# Editing a nanobody against an archaeal SCP2 domain protein

The target is an SCP2 domain-containing protein from Archaea. Its site is a largely hydrophobic patch of helical surface with an adjoining loop.

Target sequence: MVGIINNKGDKGSKETLMNAIERFNEKCKTDEKLRNELRDVVKKVNIEIIDDKNYCFVLKNAMISGFDEGTVEKPDITIISNRETINGLMKKEISPFKAYATGKIKIKGSLMDLLRLKEFLN

Starting nanobody: QVQLVESGGGSVQAGGSLRLSCAASGVFSSIIIMGWFRQAPGKQREFVAAIDLLGGARYYADSVKGRFTITRDNAKNTMYLQMDSLKPEDTAVYYCNARVPNPKGQLEQYWGQGTQVTVSS

Co-folded model of the target and the binder:
Amino acid sequence: MVGIINNKGDKGSKETLMNAIERFNEKCKTDEKLRNELRDVVKKVNIEIIDDKNYCFVLKNAMISGFDEGTVEKPDITIISNRETINGLMKKEISPFKAYATGKIKIKGSLMDLLRLKEFLN
Amino acid sequence: QVQLVESGGGSVQAGGSLRLSCAASGVFSSIIIMGWFRQAPGKQREFVAAIDLLGGARYYADSVKGRFTITRDNAKNTMYLQMDSLKPEDTAVYYCNARVPNPKGQLEQYWGQGTQVTVSS
């Protein structure tokens, strides 16, 4: 009866991002080196998915919180992509740097933010 | 600021070769990616090839794999695109592109003015 809902996939982008956030937050709890690198980092993030919905969250105190649909004003980082590329990144079929280099994602942010994207997706 | 100047475009018969060059000035050591995009009339700009200057990897669009080769001469801050076995569908304006962090670390992107490549059947 409801198995079709799982295959209709738009929950996939939101659910995929929520799972990545949960995994990242758990890593920060156990990885002292990562937690120390992020200790003073505060970033407001918009993720704009051209053929899906936009999402936003905050990285602060080595934790991602405030995940919601929509965008925040004056973000520190904006990632612009589409569902196919987001899925490929989450499945580790393309690296964040390759996606950026080939134009499959656009990033308004710093070089360090681009390099940290690997940790978020791991 | 980074200025990018393309050269090497022209007309060639199908099956022929051309070599494009892109000379970068202004910001030598902070360019992290250089690459080529192209735009045919009435079409959207599309990715062709790129070099990751941090890790050394080279990327190609599927439509050009095996025919095009991207290289860089770090001493001259110049990137090259060798285009072999050219086909009429390779006809486009080719744009050099560079991804560059500014002094505050923010990623910026720079484009050349483009060079025309025309492949006749």
């Amino acid at each position: 009866m409801v198995g079709i809902i799982n295959n209709k996939g738009d929950k996939g982008s939101k659910e995929t991002l929520m799972n990545a956030i949960e995994r990242f937050n758990e890593k920060c709890k156990t990885d002292e080196k990562l937690r120390n690198e992020l200790r003073d980092v505060v970033k407001k993030v918009n993720i704009e998915i051209i053929d899906d919905k936009n999402y936003c969250f905050v990285l602060k105190n080595a934790m991602i919180s405030g995940f919601d649909e929509g965008t925040v004003e004056k973000p520190d980082i904006t990632i612009i992509s589409n569902r196919e590329t987001i899925n490929g990144l989450m499945k580790k079929e393309i690296s964040p740097f390759k996606a950026y280099a080939t134009g499959k994602i656009k990033i308004k942010g710093s070089l360090m933010d681009l390099l940290r994207l690997k940790e978020f997706l791991n | 600021q980074v200025q990018l100047v393309e050269s090497g475009g022209g007309s060639v018969q199908a099956g022929g070769s051309l070599r494009l060059s892109c000379a970068a000035s202004g910001v030598f050591s902070s360019i992290i990616i250089m690459g080529w995009f192209r735009q045919a009339p009435g079409k959207q700009r599309e990715f062709v090839a790129a070099i990751d200057l941090l890790g050394g990897a080279r990327y190609y669009a599927d439509s050009v794999k095996g025919r095009f080769t991207i290289t860089r001469d770090n001493a001259k801050n110049t990137m090259y695109l060798q285009m072999d076995s050219l086909k009429p569908e390779d006809t486009a304006v080719y744009y050099c592109n560079a991804r560059v962090p500014n002094p505050k670390g923010q990623l910026e992107q720079y484009w050349g003015q483009g060079t025309q490549v025309t492949v006749s059947s």

Numbering runs sequentially along each chain and follows no antibody scheme. The site includes the target's helical Phe97, Lys98, Tyr100, Ala101, Thr102, Leu111 and Leu114, and its loop residues Gly109 and Ser110.

All structures and binding outcomes here are computed, not measured. Each mutant is an edited nanobody, built from and compared with the best design so far, called the reference.

## 1. Asp52 to Glu

Does editing Asp52 to Glu make the nanobody a weaker binder? No, predicted binding is about the same.

Either acid at this CDR2 position rests against target Phe97. Binder Ile33 and Leu54 lose touch with that ring, at no apparent net cost. The starting design remains the reference.

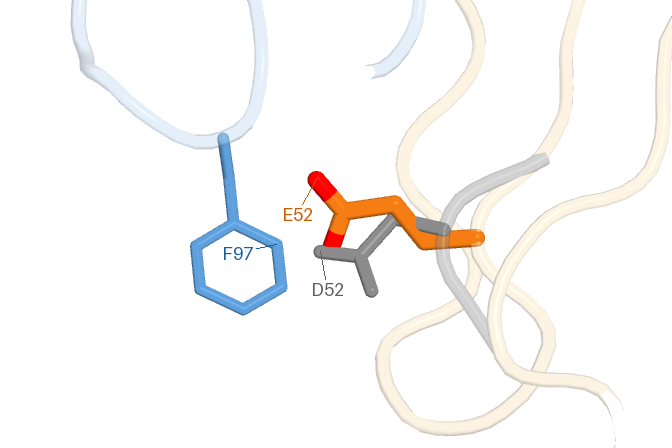
Asp52 to Glu beside target Phe97, with the old side chain gray, the new one orange and the target blue. In every panel, a dashed line is a polar contact in that particular model; the description keeps to bonds found in a majority of the models.

## 2. Gln106 to Tyr

Would Gln106 to Tyr make the binder better? Probably not; it looks far worse.

In CDR3, Gln106 lies against target Gly109, whereas the mutant cannot be placed reliably. A bulky ring may fit poorly so close to the target's loop.

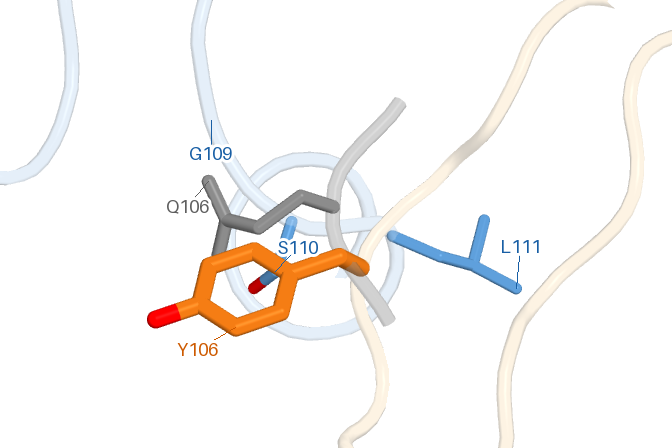
Gln106 to Tyr, with target Gly109, Ser110 and Leu111.

## 3. Arg99 to Asp

True or false: relative to the reference, Arg99 to Asp would favor binding? False; it is predicted to disfavor binding strongly.

Arg99 in CDR3 leans on target Tyr100 and hydrogen-bonds to its backbone. Asp also touches and hydrogen-bonds to that tyrosine, while binder Gln106 leaves target Gly109. The shorter reach or reversed charge may matter more than having a hydrogen bond.

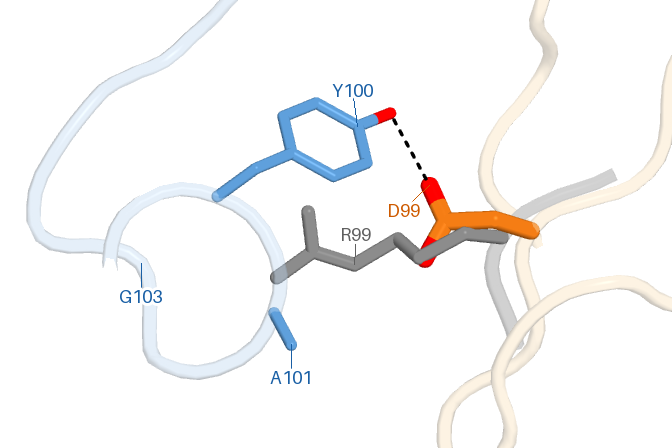
Arg99 to Asp, with target Tyr100, Ala101 and Gly103.

## 4. Asp52 to Trp

With Asp52 changed to Trp, does the binder become less sticky toward the target? Yes, it is predicted to be less sticky.

Trp still meets target Phe97, but the nanobody shifts and its Ile33 and Leu54 come off that ring. Glu sheds the same contacts harmlessly, so the likelier cause is the indole's bulk or the missing charge.

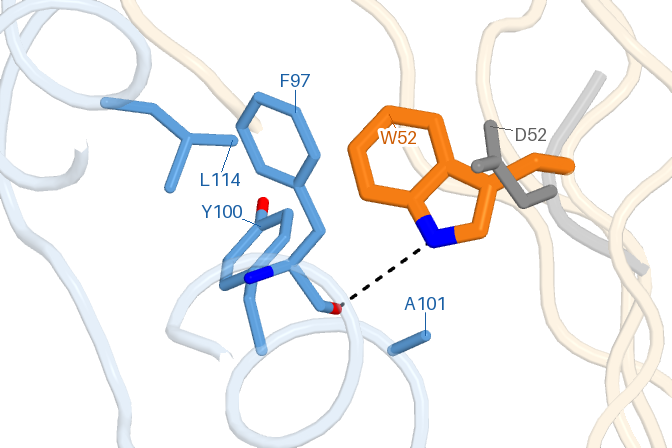
Asp52 to Trp, with target Phe97, Tyr100, Ala101 and Leu114.

## 5. Arg99 to Lys

Does Arg99 to Lys make the nanobody a weaker binder? No, it is predicted to make a stronger one.

Lys stays against target Tyr100 without arginine's hydrogen bond to the backbone, so the contacts alone do not explain the gain. Together with the Asp result, this suggests that a long, positive side chain suits the position. This mutant becomes the reference, and Lys99 is carried forward.

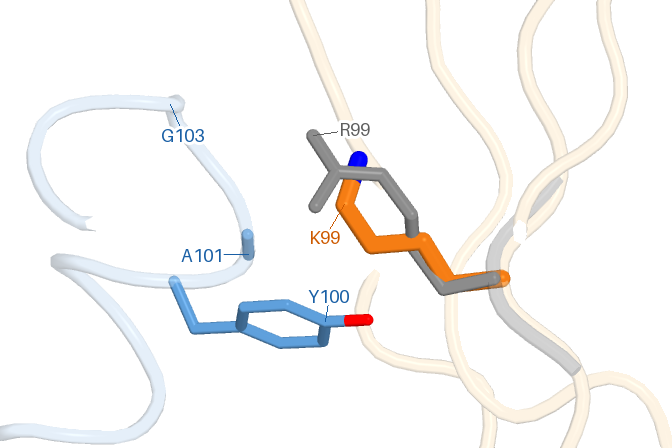
Arg99 to Lys, with target Tyr100, Ala101 and Gly103.

## 6. Gly55 to Glu

Would Gly55 to Glu improve the binder? Probably not; it looks much worse.

Gly55 in CDR2 has no lasting contact with the target. Glu reaches target Phe97, but the nanobody moves and its Ile33 loses that ring. The loop may need glycine's small size or backbone freedom.

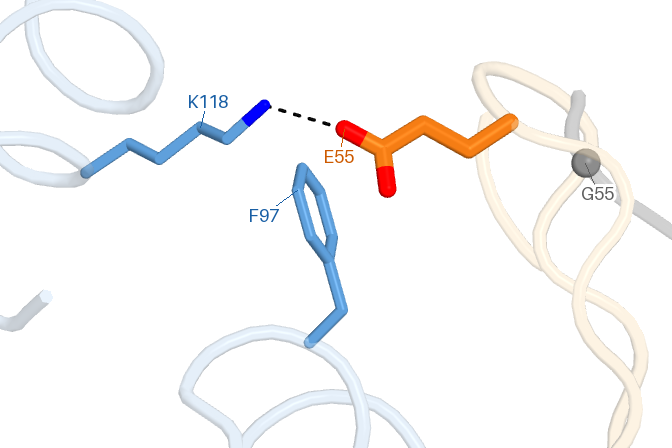
Gly55 to Glu, with target Phe97 and Lys118.

## 7. Positions 33, 54, 59 and 107

True or false: combining Ile33 to Met, Leu54 to Asp, Tyr59 to Ser and Leu107 to Ile would favor binding? False; predicted binding falls sharply.

In the reference, Ile33 of CDR1 and Leu54 of CDR2 share target Phe97, while Tyr59 of CDR2 covers target Lys98, Ala101 and Thr102. Leu107 of CDR3 nestles among target Tyr100, Ser110, Leu111 and Leu114. The mutant finds no dependable placement, perhaps because so much packing changes at once, and no single edit can be blamed.

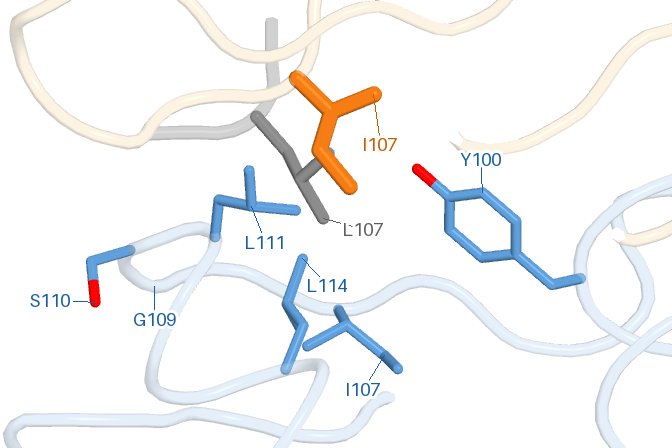
Leu107 to Ile, with target Tyr100, Ile107, Leu111 and Leu114.

## 8. Positions 33, 54, 105 and 107

With Ile33 to Ser, Leu54 to Met, Gly105 to Tyr and Leu107 to Lys, does the binder become less sticky? Yes, far less, according to the prediction.

The reference's CDR3 makes backbone-to-backbone hydrogen bonds from Gly105 to target Leu111 and from Leu107 to target Gly109. No convincing complex emerges for the mutant. Crowding at Gly105 or polar groups replacing Ile33 and Leu107 could be responsible, but the effects cannot be separated.

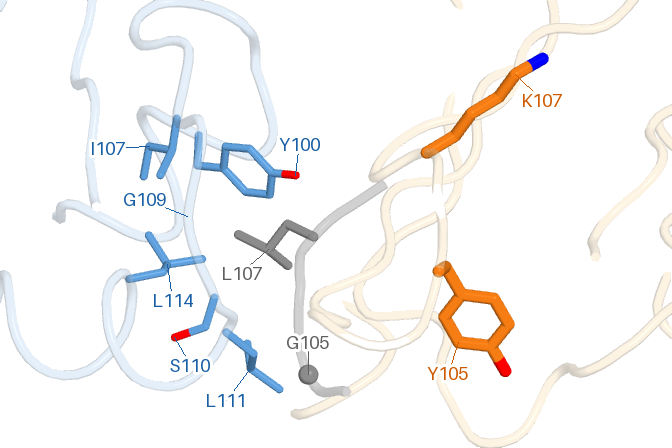
Leu107 to Lys and Gly105 to Tyr, overlaid on the reference pose near target Tyr100, Gly109 and Leu111.

## 9. Positions 54, 59, 99 and 105

Do Leu54 to Tyr, Tyr59 to Asn, Lys99 to Leu and Gly105 to Thr make a weaker binder? Yes, it is predicted to be far weaker.

The original residues span the site, from target Phe97, Lys98 and Tyr100 to the backbone of Leu111. Where the mutant sits is uncertain. Losing the positive charge at binder position 99 may contribute, though that edit is not isolated.

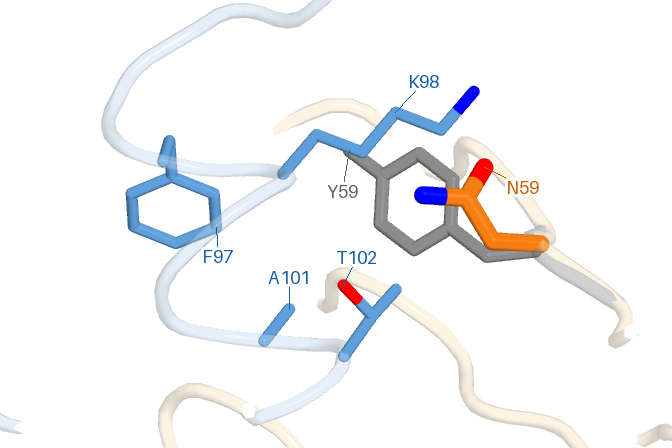
Tyr59 to Asn, overlaid on the reference pose near target Phe97, Lys98, Ala101 and Thr102.

## 10. Positions 52, 59, 101 and 107

Would Asp52 to Thr, Tyr59 to Asn, Pro101 to Asn and Leu107 to Ile make the binder better? Probably not; the combination looks far worse.

Thr52 loses target Phe97, and Asn59 keeps only target Lys98. In CDR3, Asn101 touches target Leu111 as proline does, while the new isoleucine retains leucine's backbone bond and contacts except with target Tyr100. The interface thins, but which change matters is unresolved.

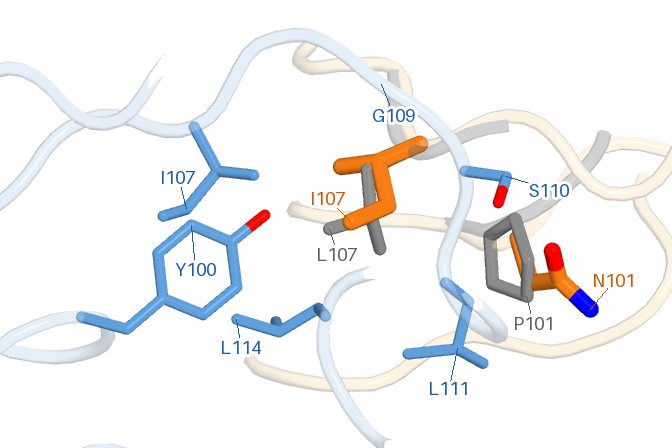
Leu107 to Ile and Pro101 to Asn, with target Tyr100, Gly109, Leu111 and Leu114.

## 11. Asp52 to Glu alongside Lys99

True or false: with Lys99 now present, Asp52 to Glu would favor binding? False; predicted binding is essentially unaffected.

Glu again keeps the contact with target Phe97. Binder Leu107 additionally reaches target Ile107, without evident benefit, and the reference stays as it is.

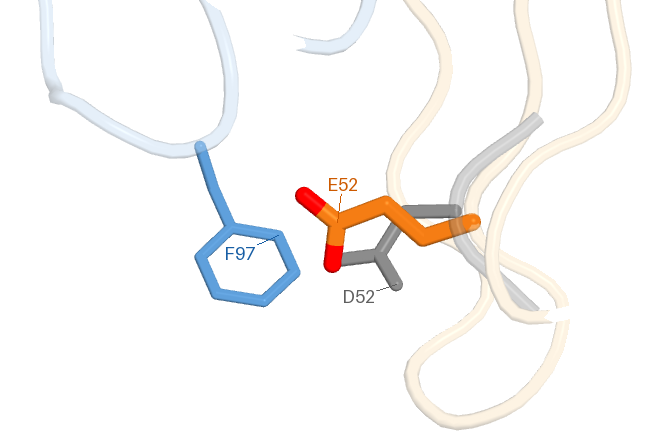
Asp52 to Glu next to target Phe97.

## 12. Positions 32, 52, 59 and 105

With Ile32 to Ser, Asp52 to Gln, Tyr59 to Asp and Gly105 to Thr, is the binder less sticky? Yes, it is expected to be much less so.

In the reference, Ile32 of CDR1 and Asp52 touch target Phe97, Tyr59 covers the neighboring helical surface, and Gly105 bonds to target Leu111. The mutant has no well-defined bound arrangement. Lost nonpolar surface and a constrained CDR3 are both plausible causes.

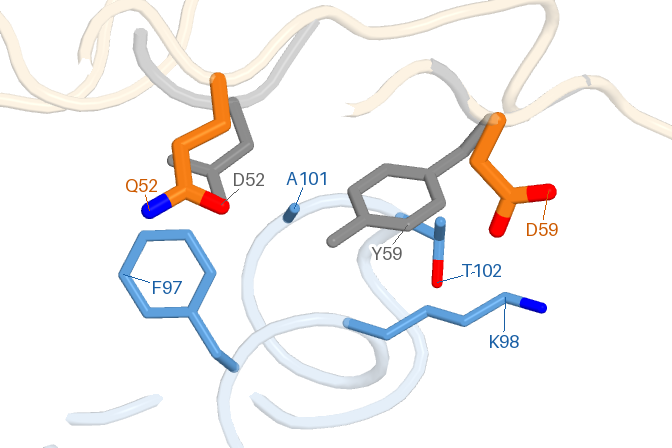
Tyr59 to Asp and Asp52 to Gln, overlaid on the reference pose near target Phe97, Lys98, Ala101 and Thr102.

## 13. Ile33 to Ser

Does Ile33 to Ser weaken the binder? Yes, predicted binding is far weaker.

Ile33 sits among target Phe97, Tyr100 and Ala101, and this edit alone leaves the nanobody without a credible fit. Small, polar serine probably cannot fill the hydrophobic space by those rings.

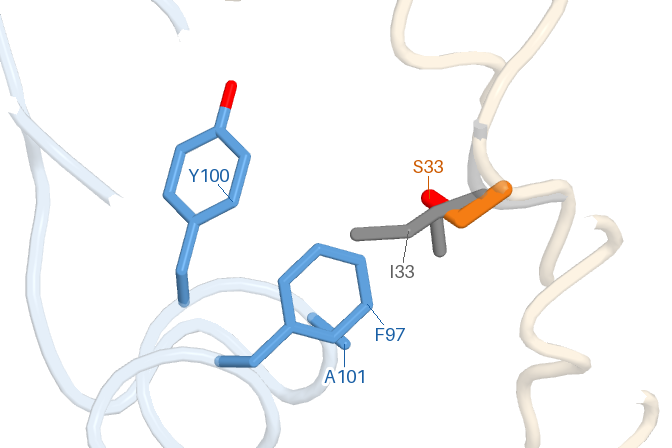
Ile33 to Ser, overlaid on the reference pose near target Phe97, Tyr100 and Ala101.

## 14. Leu107 to Arg

Would Leu107 to Arg make the binder better? Probably not; it looks much worse.

Leucine lies against target Tyr100, Ser110, Leu111 and Leu114, while the arginine mutant cannot be positioned with confidence. Burying a large, charged group in these mostly nonpolar surroundings is probably costly.

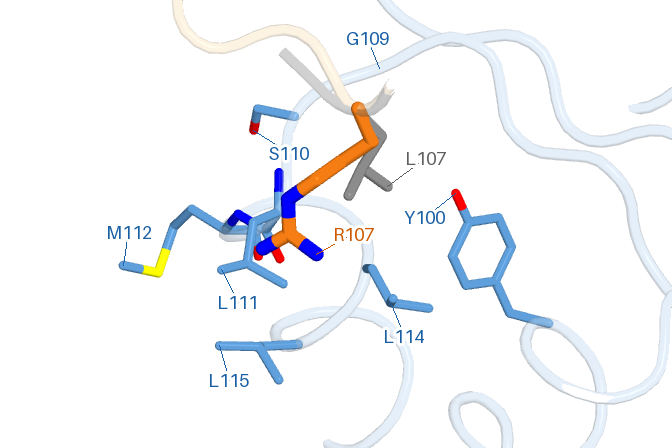
Leu107 to Arg, overlaid on the reference pose near target Tyr100, Leu111 and Leu114.

## 15. Positions 32, 52, 59 and 101

True or false: Ile32 to Leu, Asp52 to Glu, Tyr59 to Leu and Pro101 to Thr together would favor binding? True; predicted binding improves.

Leu32 meets target Leu111 instead of Phe97, Glu52 stays on target Phe97, and Thr101 stays on target Leu111. Leu59 keeps target Lys98 but gives up Ala101 and Thr102, while binder Leu107 trades target Tyr100 for target Ile107.

The leucines may fit the nonpolar surface better, but no edit can be credited individually, and Glu52 alone is neutral. Mutant 10 shares the losses at positions 59 and 107, so those alone probably do not explain its decline. All four edits enter the reference.

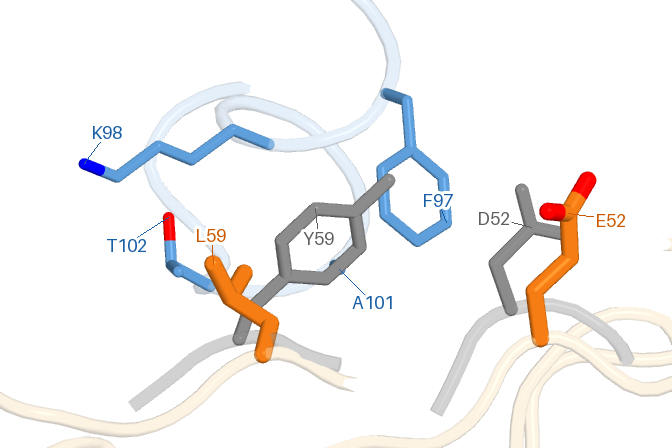
Tyr59 to Leu and Asp52 to Glu, with target Phe97, Lys98, Ala101 and Thr102.

## What does this target want from a binder?

The best design is mutant 15, which carries Leu32, Glu52, Leu59, Lys99 and Thr101. It is predicted to bind far better than the start, with a confidently modelled interface.

Final sequence: QVQLVESGGGSVQAGGSLRLSCAASGVFSSILIMGWFRQAPGKQREFVAAIELLGGARLYADSVKGRFTITRDNAKNTMYLQMDSLKPEDTAVYYCNAKVTNPKGQLEQYWGQGTQVTVSS

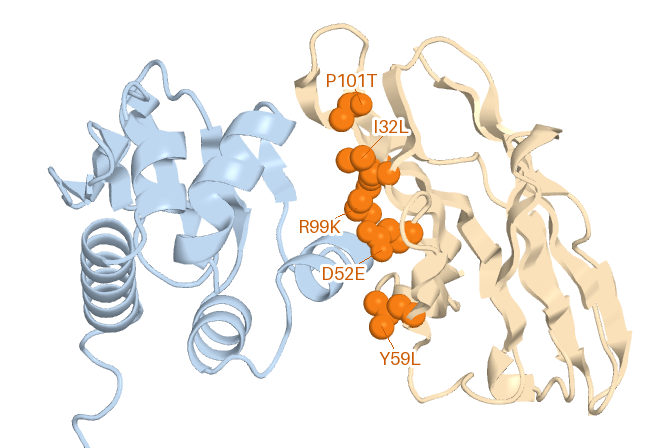
The final complex, with the target pale blue, the binder pale orange and side chains that differ from the start as orange spheres.

The predictions favor hydrophobic anchors: binder Ile33 against target Phe97, Tyr100 and Ala101, and binder Leu107 against target Ile107, Leu111 and Leu114. The best design also retains backbone bonds from its Gly105 and Leu107 to target Leu111 and Gly109. Its framework Phe37 and Phe47, never edited, rest on target Thr102.

Around these anchors, the predictions favor Lys at binder position 99 and either Asp or Glu at 52. Leu32, Leu59 and Thr101 are supported only as part of a group. Avoid Ser at 33, Arg at 107, Asp at 99, Trp at 52, Glu at 55 and Tyr at 106, each of which lowers predicted binding on its own.